User: What chemical problem does this site on the Deinococcus Rieske domain-containing protein pose for a nanobody?

Target: MNETNTNRRHFLKLTAATGAAVGLASTVGRAGAQAAASPAKPGDLLIYQDGAKKGQPVKLADLKVGVAVWAAVADPATKQPRDAAKGGVVIVKLASGKVKASSKPNALGDVVAYSALCTHQGCPTKEIGSLGQGKGNIICTCHGSIFDPGDNAKVLGGPAPRRLAALPLKKDDSGQLVAKAAFTGKVGS

Starting nanobody: QVQLVESGGGLVQAGGSLRLSCAASGIISSINNMGWYRQAPGKERELVAGIILKGGSTYYADSVKGRFTISRDNAKNTVYLQMNSLKPEDTAVYYCAALILGSGVYFYWGQGTQVTVSS

Co-folded model of the target and the binder:
Amino acid sequence: MNETNTNRRHFLKLTAATGAAVGLASTVGRAGAQAAASPAKPGDLLIYQDGAKKGQPVKLADLKVGVAVWAAVADPATKQPRDAAKGGVVIVKLASGKVKASSKPNALGDVVAYSALCTHQGCPTKEIGSLGQGKGNIICTCHGSIFDPGDNAKVLGGPAPRRLAALPLKKDDSGQLVAKAAFTGKVGS
Amino acid sequence: QVQLVESGGGLVQAGGSLRLSCAASGIISSINNMGWYRQAPGKERELVAGIILKGGSTYYADSVKGRFTISRDNAKNTVYLQMNSLKPEDTAVYYCAALILGSGVYFYWGQGTQVTVSS
């Protein structure tokens, strides 16, 4: 959504190629198209943030019902996270029929994704609870907020003042999850 | 293992006040939050107010902010809900809740107390 300023700094990459510019590109991540601080863009790749697949793209076929995935939203060309300080997203595959009308515009079939930053104080909302009132729901373990992943992450309890912002999803030609659009609202507290 | 007993509900005219109490007993050292939820006929149970016991931070539903105040006894076993400027829309069964964090989020609920606000 925030594309008002298309940076042309990539022209410097062309001029740098004329020299023996070697090995110093390690800090270039922020320069690309103002993307380092931008919200998600259509086509952004979802990349595992932990576990054995850390750093790999999230594939639709690898998701299991009720098993949350914590992922970064990344520039698909560089695979650099666009805003690592935002905590990424929690991806949830729901059981058949559990995606309600409020979530359908943002879902890919039974799969939804939401900001992994709690709207109370920015703690991680990267997991599905296994017990109690949190069972099957996105939980924040700092202060006990519960969000309904099938109903647009609306708050079911605890101190969070707002739902989690959804990341609209689609699939690319390789079966990888990508952002369809920017987050649907304010991320975090 | 946690029991919650509400009191203080009743009938009150619009613009009036009520004070609800919730006494907790049992294994209360594990409680992270206490608070109040309400349910009107045909509606889902919704947050009214809560208090995070560590640090004492409070939180409120937008519909009651500025009118309701949650507070805690110094002994830390009882929470109160002071309800001022009551409206007919506040009519509901009010439930005390105790929230315990673990691998999930657990609520213990009281039996509820009826609040009826007449115009």
């Amino acid at each position: 959504m925030n594309e008002t300023n298309t940076n042309r700094r990539h022209f410097l990459k062309l001029t740098a190629a004329t020299g023996a510019a070697v090995g110093l590109a390690s800090t270039v991540g922020r320069a690309g198209a103002q993307a380092a601080a931008s919200p998600a863009k259509p086509g952004d790749l979802l990349i595992y943030q932990d576990g054995a697949k850390k750093g790999q793209p999230v594939k639709l076929a690898d998701l299991k019902v009720g098993v949350a995935v914590w992922a970064a939203v990344a520039d698909p060309a560089t695979k650099q996270p666009r805003d690592a300080a935002k905590g990424g997203v929690v991806i949830v595959k729901l059981a058949s029929g559990k995606v309600k009308a409020s979530s359908k515009p943002n879902a890919l079939g039974d799969v939804v994704a939401y900001s992994a930053l709690c709207t109370h104080q920015g703690c991680p909302t990267k997991e599905i609870g296994s017990l109690g009132q949190g069972k099957g729901n996105i939980i924040c373990t700092c202060h006990g907020s519960i969000f309904d992943p099938g109903d647009n992450a609306k708050v079911l309890g605890g101190p969070a003042p707002r739902r989690l912002a959804a990341l609209p999803l689609k699939k690319d030609d390789s079966g990888q999850l990508v952002a369809k659009a920017a987050f649907t609202g304010k991320v975090g507290s | 293992q946690v029991q919650l007993v509400e009191s203080g509900g009743g009938l009150v005219q619009a613009g009036g006040s009520l004070r609800l109490s919730c006494a907790a007993s049992g294994i209360i050292s594990s409680i992270n939050n206490m608070g109040w939820y309400r349910q009107a006929p045909g509606k889902e149970r919704e947050l009214v107010a809560g208090i995070i016991l560590k640090g004492g931070s409070t939180y409120y539903a937008d519909s009651v902010k500025g009118r309701f105040t949650i507070s805690r006894d110094n002994a830390k076993n009882t929470v109160y809900l002071q309800m001022n400027s009551l409206k007919p829309e506040d009519t509901a069964v009010y439930y005390c809740a105790a929230l315990i964090l673990g691998s999930g989020v657990y609520f213990y609920w009281g039996q509820g107390t009826q609040v009826t606000v007449s115009s």

Reply: The site is mostly loops, rich in glycine and dotted with histidine, cysteine and proline. Glycine offers no side chain to grip, so a binder must fit against exposed backbone without stranding its polar groups. All structures and effects here come from comparing computed models, and none is measured. Numbering runs sequentially along each chain, without an antibody scheme.

User: The first round is L101M+F107Y, in the nanobody's CDR3. Leu101 rests on the target's His143 and Gly144, and Phe107 on its Gln133, Ile146 and Gly157. What happens?

Reply: Predicted binding is essentially unchanged, so the starting sequence remains the working design. Met101 also reaches Cys142, and Tyr107 hydrogen-bonds to Gln133 and the backbone of Gly144 and Gly158. Those bonds may only repay the cost of taking polar groups out of water.

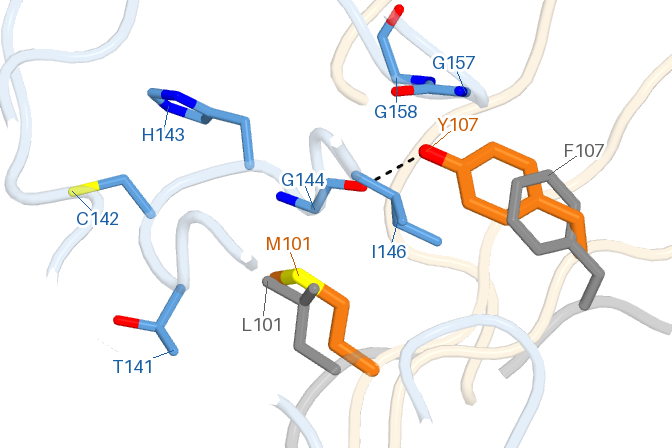
L101M+F107Y beside target residues Cys142, His143, Gly144, Ile146 and Gly158, with old side chains gray, new ones orange and the target blue. These views use one predicted model apiece and draw its polar contacts as dashes; the discussion ignores those that don't recur across predictions.

User: What about L101R+G102E? Leu101 lies against His143 and Gly144, while Gly102 has no steady partner.

Reply: The pair is predicted to destabilize the complex and is dropped. No reliable pose emerges, so new contacts are unknown. Charge may suit this patch poorly, or the loop may need glycine's flexibility.

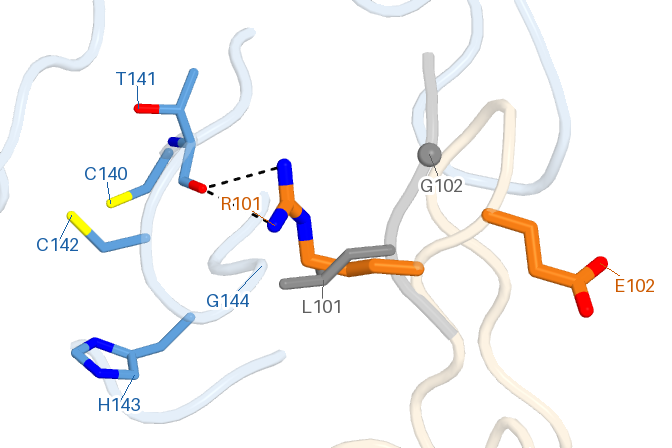
L101R+G102E near the target's Cys142, His143 and Gly144.

User: And Y59F+F107G? Tyr59 in CDR2 sits on the target's Gly158 and Pro159, and Phe107 covers Gln133, Ile146 and Gly157.

Reply: This variant is predicted to bind worse and is set aside, with its placement uncertain. Removing the whole side chain at 107 plausibly leaves a gap, though the lost hydroxyl at 59 could also matter.

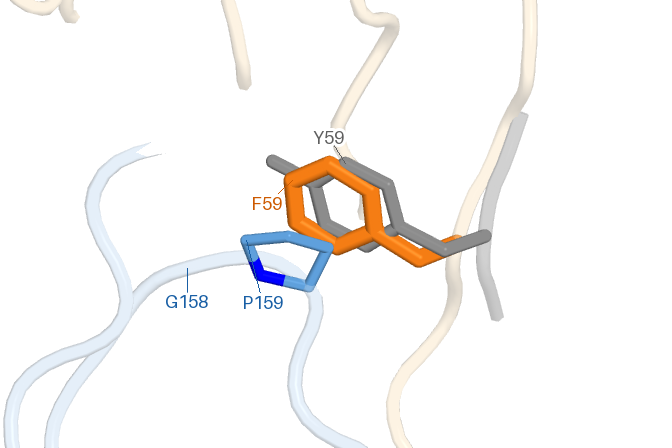
Y59F with the target's Gly158 and Pro159.

User: How does S103W+Y106K fare? In CDR3, Ser103 grazes the target's Ser130 and Leu131, and Tyr106 leans on Gly132.

Reply: The modelled interface deteriorates, and neither change is kept. The nanobody finds no convincing position. Tryptophan may be too bulky, or lysine a poor substitute for a ring lying against glycine.

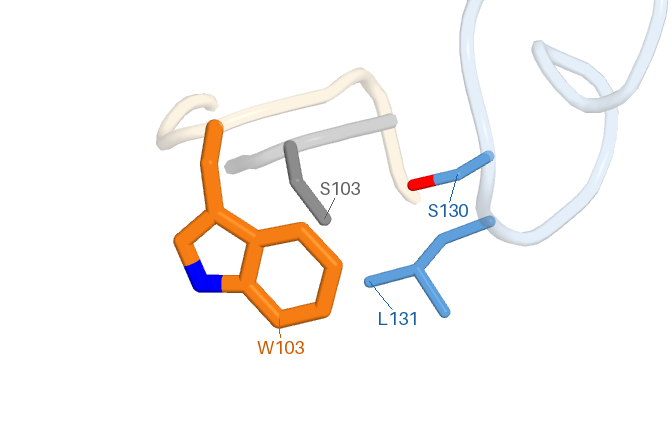
S103W next to the target's Ser130 and Leu131.

User: Next is I52F+F107L. Ile52 in CDR2 touches only His143, and Phe107 meets Gln133, Ile146 and Gly157.

Reply: Together they are predicted to stabilize the complex greatly, giving a new working design. Phe52 spans the target's His120, His143 and Pro159, and a broad ring probably suits those cyclic side chains. Leu107 keeps its predecessor's partners and adds a backbone hydrogen bond to Gln133.

Elsewhere, the nanobody's Glu44 switches its salt bridge from Lys154 to Arg163, Asn33 loses its hydrogen bond to the His143 backbone, and Tyr59 leaves Gly158. Neither change can take the credit alone.

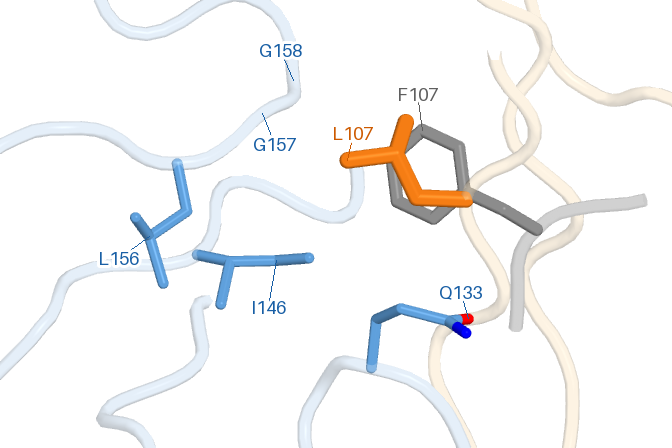
F107L among the target's Gln133, Ile146 and Gly157.

User: What follows from L101F+Y106F? Leu101 still contacts His143 and Gly144, and Tyr106 now lies on Leu131 and Gly132.

Reply: The modelled interface improves, and both join the working design. Phe101 extends to Cys142, Phe106 keeps the same partners, and the nanobody's Val105 gains a backbone hydrogen bond with Leu131. Methionine also reached Cys142 without a net gain, so that contact alone is an unlikely explanation. A flat ring at 101, or shedding the hydroxyl at 106, may let CDR3 settle closer.

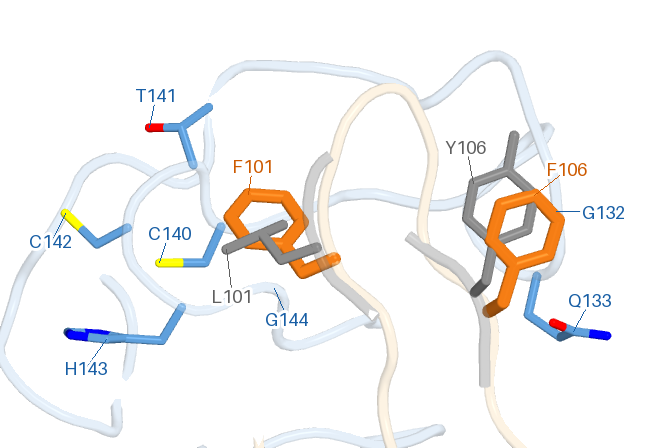
L101F+Y106F with the target's Gly132, Cys142, His143 and Gly144.

User: What does N32T do? Asn32 in CDR1 has no consistent contact with the target.

Reply: The variant is predicted to bind better and becomes the working design. Thr32 makes no steady contact either, and the nanobody's Leu99 stops packing on Gly144. The contacts do not explain the gain, though an effect on loop shape is possible.

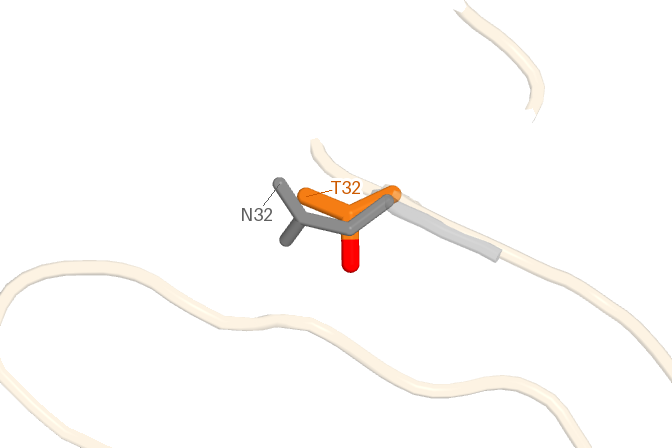
N32T, with no target residue close enough to be drawn.

User: Then L99A+S103I, in CDR3? Leu99 only brushes His143, Gly144 and Gly158, and Ser103 skims Leu131.

Reply: These changes are predicted to destabilize the complex severely and are discarded. Ile103 packs against Leu131, but Ala99 has no stable partner, the pose shifts, and Glu44 comes away from Lys154. Leu99 may support the loop despite its light contact, or extra bulk at 103 may displace it.

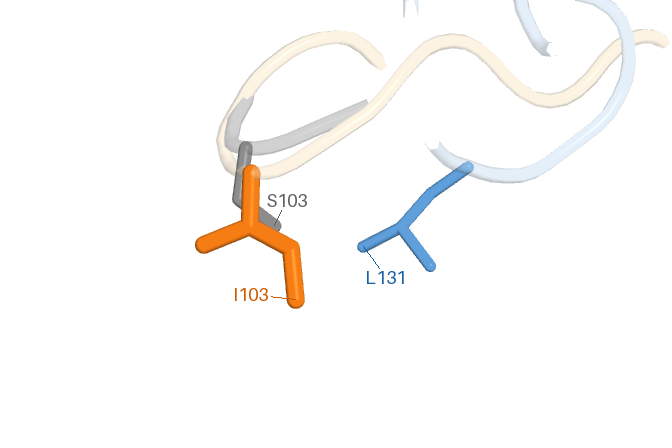
S103I beside the target's Leu131.

User: What about Y59L+F106Y? Tyr59 rests on Pro159, and Phe106 on Leu131 and Gly132.

Reply: Predicted binding is much worse, so the working design stands. Leu59 touches His120 as well as Pro159, and the nanobody's Leu47 and Leu99 pick up Pro159 and Gly144, respectively. However, Tyr106 loses Leu131, Leu107 loses Ile146, and Glu44 loses Lys154. Either change could be loosening CDR3's hold on the target's hydrophobic side chains.

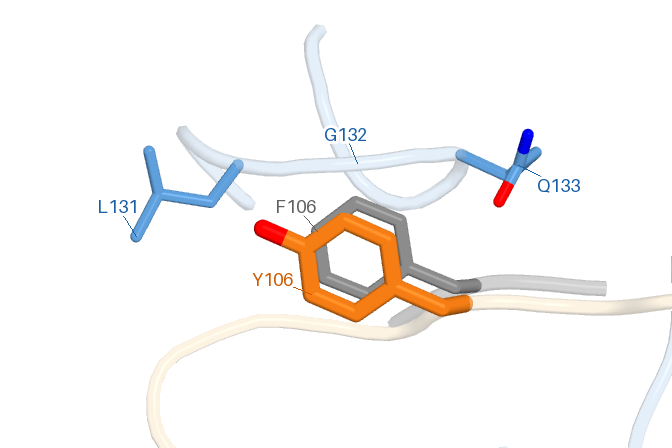
F106Y near the target's Leu131, Gly132 and Gln133.

User: And Y59R+L107E? Tyr59 contacts Pro159, while Leu107 nestles against Gln133, Ile146 and Gly157, its backbone bonded to Gln133.

Reply: The modelled interface deteriorates sharply, and the pair is left behind. There is no trustworthy pose to inspect. Both changes put charge against largely nonpolar surface, where shedding water is probably costly.

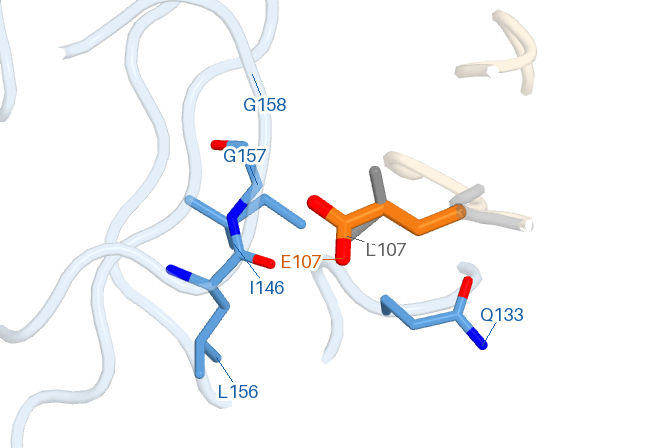
L107E laid onto the working design's pose, near the target's Gln133, Ile146 and Gly157.

User: How about V105A+F106L? Val105 packs against Gly144 and Ile146 and pairs its backbone with Leu131, Gln133 and Gly134. Phe106 covers Leu131 and Gly132.

Reply: This version is predicted to bind far worse and is not kept. Its pose is unresolved. Both side chains shrink, which may remove the packing that holds this backbone against the target's loop.

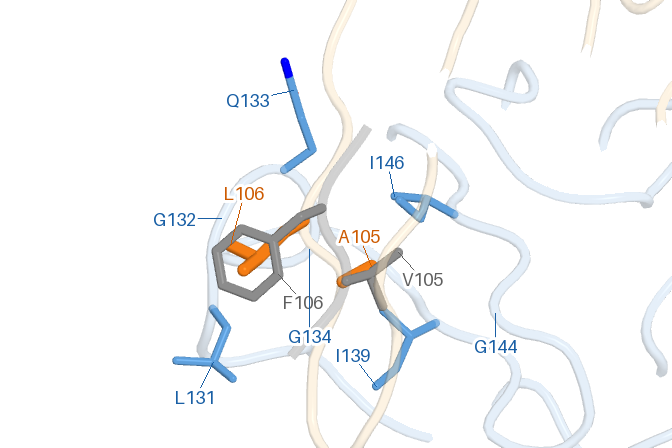
V105A+F106L with the target's Leu131, Gly132, Gly144 and Ile146.

User: What does L107R do alone, replacing the leucine that lies on Gln133, Ile146 and Gly157?

Reply: It is predicted to destabilize the complex, so leucine stays. Arg107 retains the backbone bond to Gln133 and adds a hydrogen bond to the Leu156 backbone, but gives up leucine's packing. Leu99 gains Gly158, while Glu44 loses Lys154. The new bond apparently cannot replace the nonpolar fit.

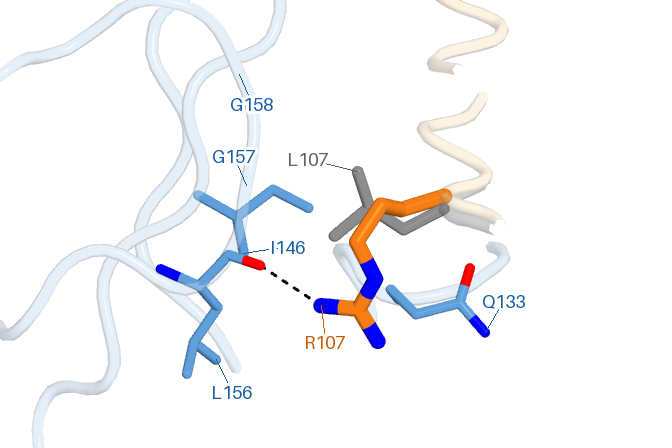
L107R near the target's Gln133, Ile146, Leu156 and Gly157.

User: And L107N, at that same spot against Gln133, Ile146 and Gly157?

Reply: Here the modelled interface deteriorates greatly, and leucine again stays. No dependable pose is found. Asparagine is close to leucine in size, so polarity is the likely problem. Arginine may suffer less because its long chain can carry the charge to a backbone partner.

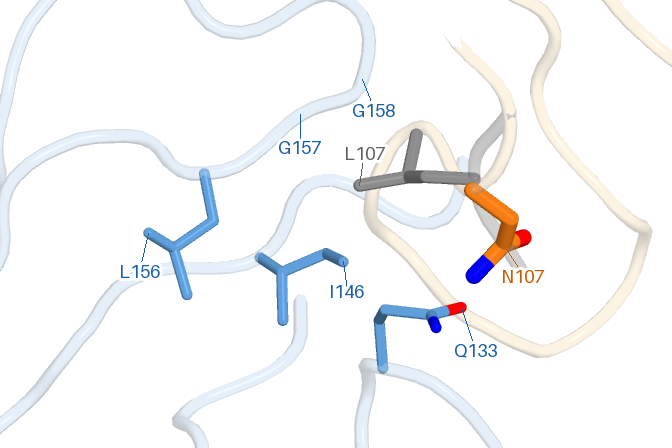
L107N laid onto the working design's pose, beside the target's Gln133, Ile146 and Gly157.

User: What happens with V105I+F106K? Val105 touches Gly144 and Ile146, with backbone bonds to Leu131, Gln133 and Gly134, and Phe106 lies over Leu131 and Gly132.

Reply: The variant is predicted to bind much worse and is dropped. Ile105 adds contact with Ile139, but its backbone stays bonded only to Gln133. Lys106 leaves Leu131 and Gly132 and merely grazes Gln133. Losing the ring fits the other setbacks with lysine or leucine at 106, although isoleucine may also crowd the loop.

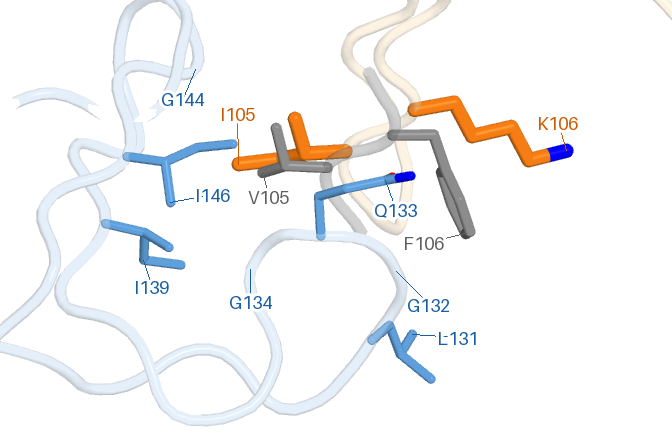
V105I+F106K among the target's Leu131, Gly132, Gln133, Ile139 and Ile146.

User: What about F52I+F101L, restoring the starting residues? Phe52 contacts His120, His143 and Pro159, and Phe101 now runs along Thr141, Cys142, His143 and Gly144.

Reply: The reversal is predicted to destabilize the complex strongly, so both phenylalanines remain. Ile52 reaches only His143, and Leu101 loses Cys142. The nanobody's Asn33, Tyr59 and Leu99 regain their starting contacts, but Leu47 leaves Pro161 and Leu107 leaves Gly157. At least one of the rings appears important, probably for covering the surface around His143.

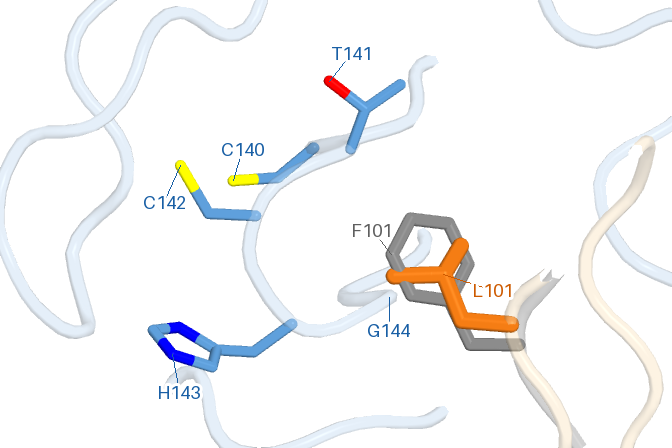
F101L alongside the target's Thr141, Cys142, His143 and Gly144.

User: Which design comes out best overall?

Reply: The one carrying N32T+I52F+L101F+Y106F+F107L. It is predicted to bind far better than the start, with a confidently modelled interface.

Final nanobody: QVQLVESGGGLVQAGGSLRLSCAASGIISSITNMGWYRQAPGKERELVAGIFLKGGSTYYADSVKGRFTISRDNAKNTVYLQMNSLKPEDTAVYYCAALIFGSGVFLYWGQGTQVTVSS

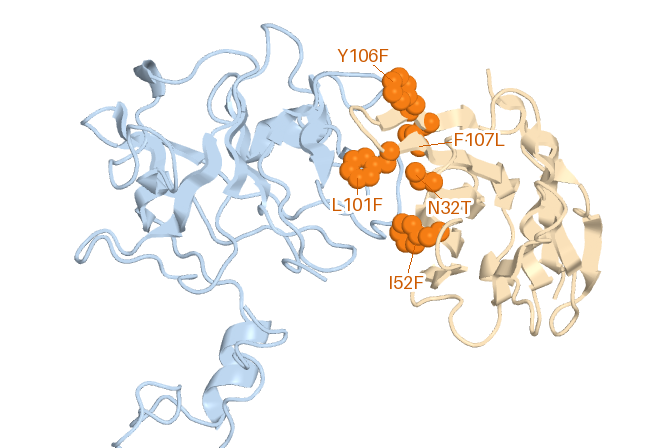
The whole final complex, with the target pale blue, the nanobody pale orange and side chains that differ from the start as orange spheres.

User: So what does this target want from a binder?

Reply: The predictions favor nonpolar packing combined with backbone hydrogen bonds. Phenylalanines at binder positions 52 and 101 flank the target's His143. Val105 pairs its backbone with the loop from Leu131 to Gly134, Phe106 covers Leu131 and Gly132, and Leu107 fits against Gln133, Ile146 and Gly157.

Around them, Tyr59 rests on Pro159, while the framework's Tyr37 bonds to the Gly158 backbone, Leu47 meets Pro161, and Glu44 forms a salt bridge with Arg163. Threonine is favored at 32 for reasons the contacts leave open.

The clearest thing to avoid is arginine or asparagine in place of Leu107. With less certainty, since those changes come in pairs, the predictions also disfavor charge at 59, 101, 102 or 106, smaller side chains at 99 or 105 to 107, and extra bulk at 103.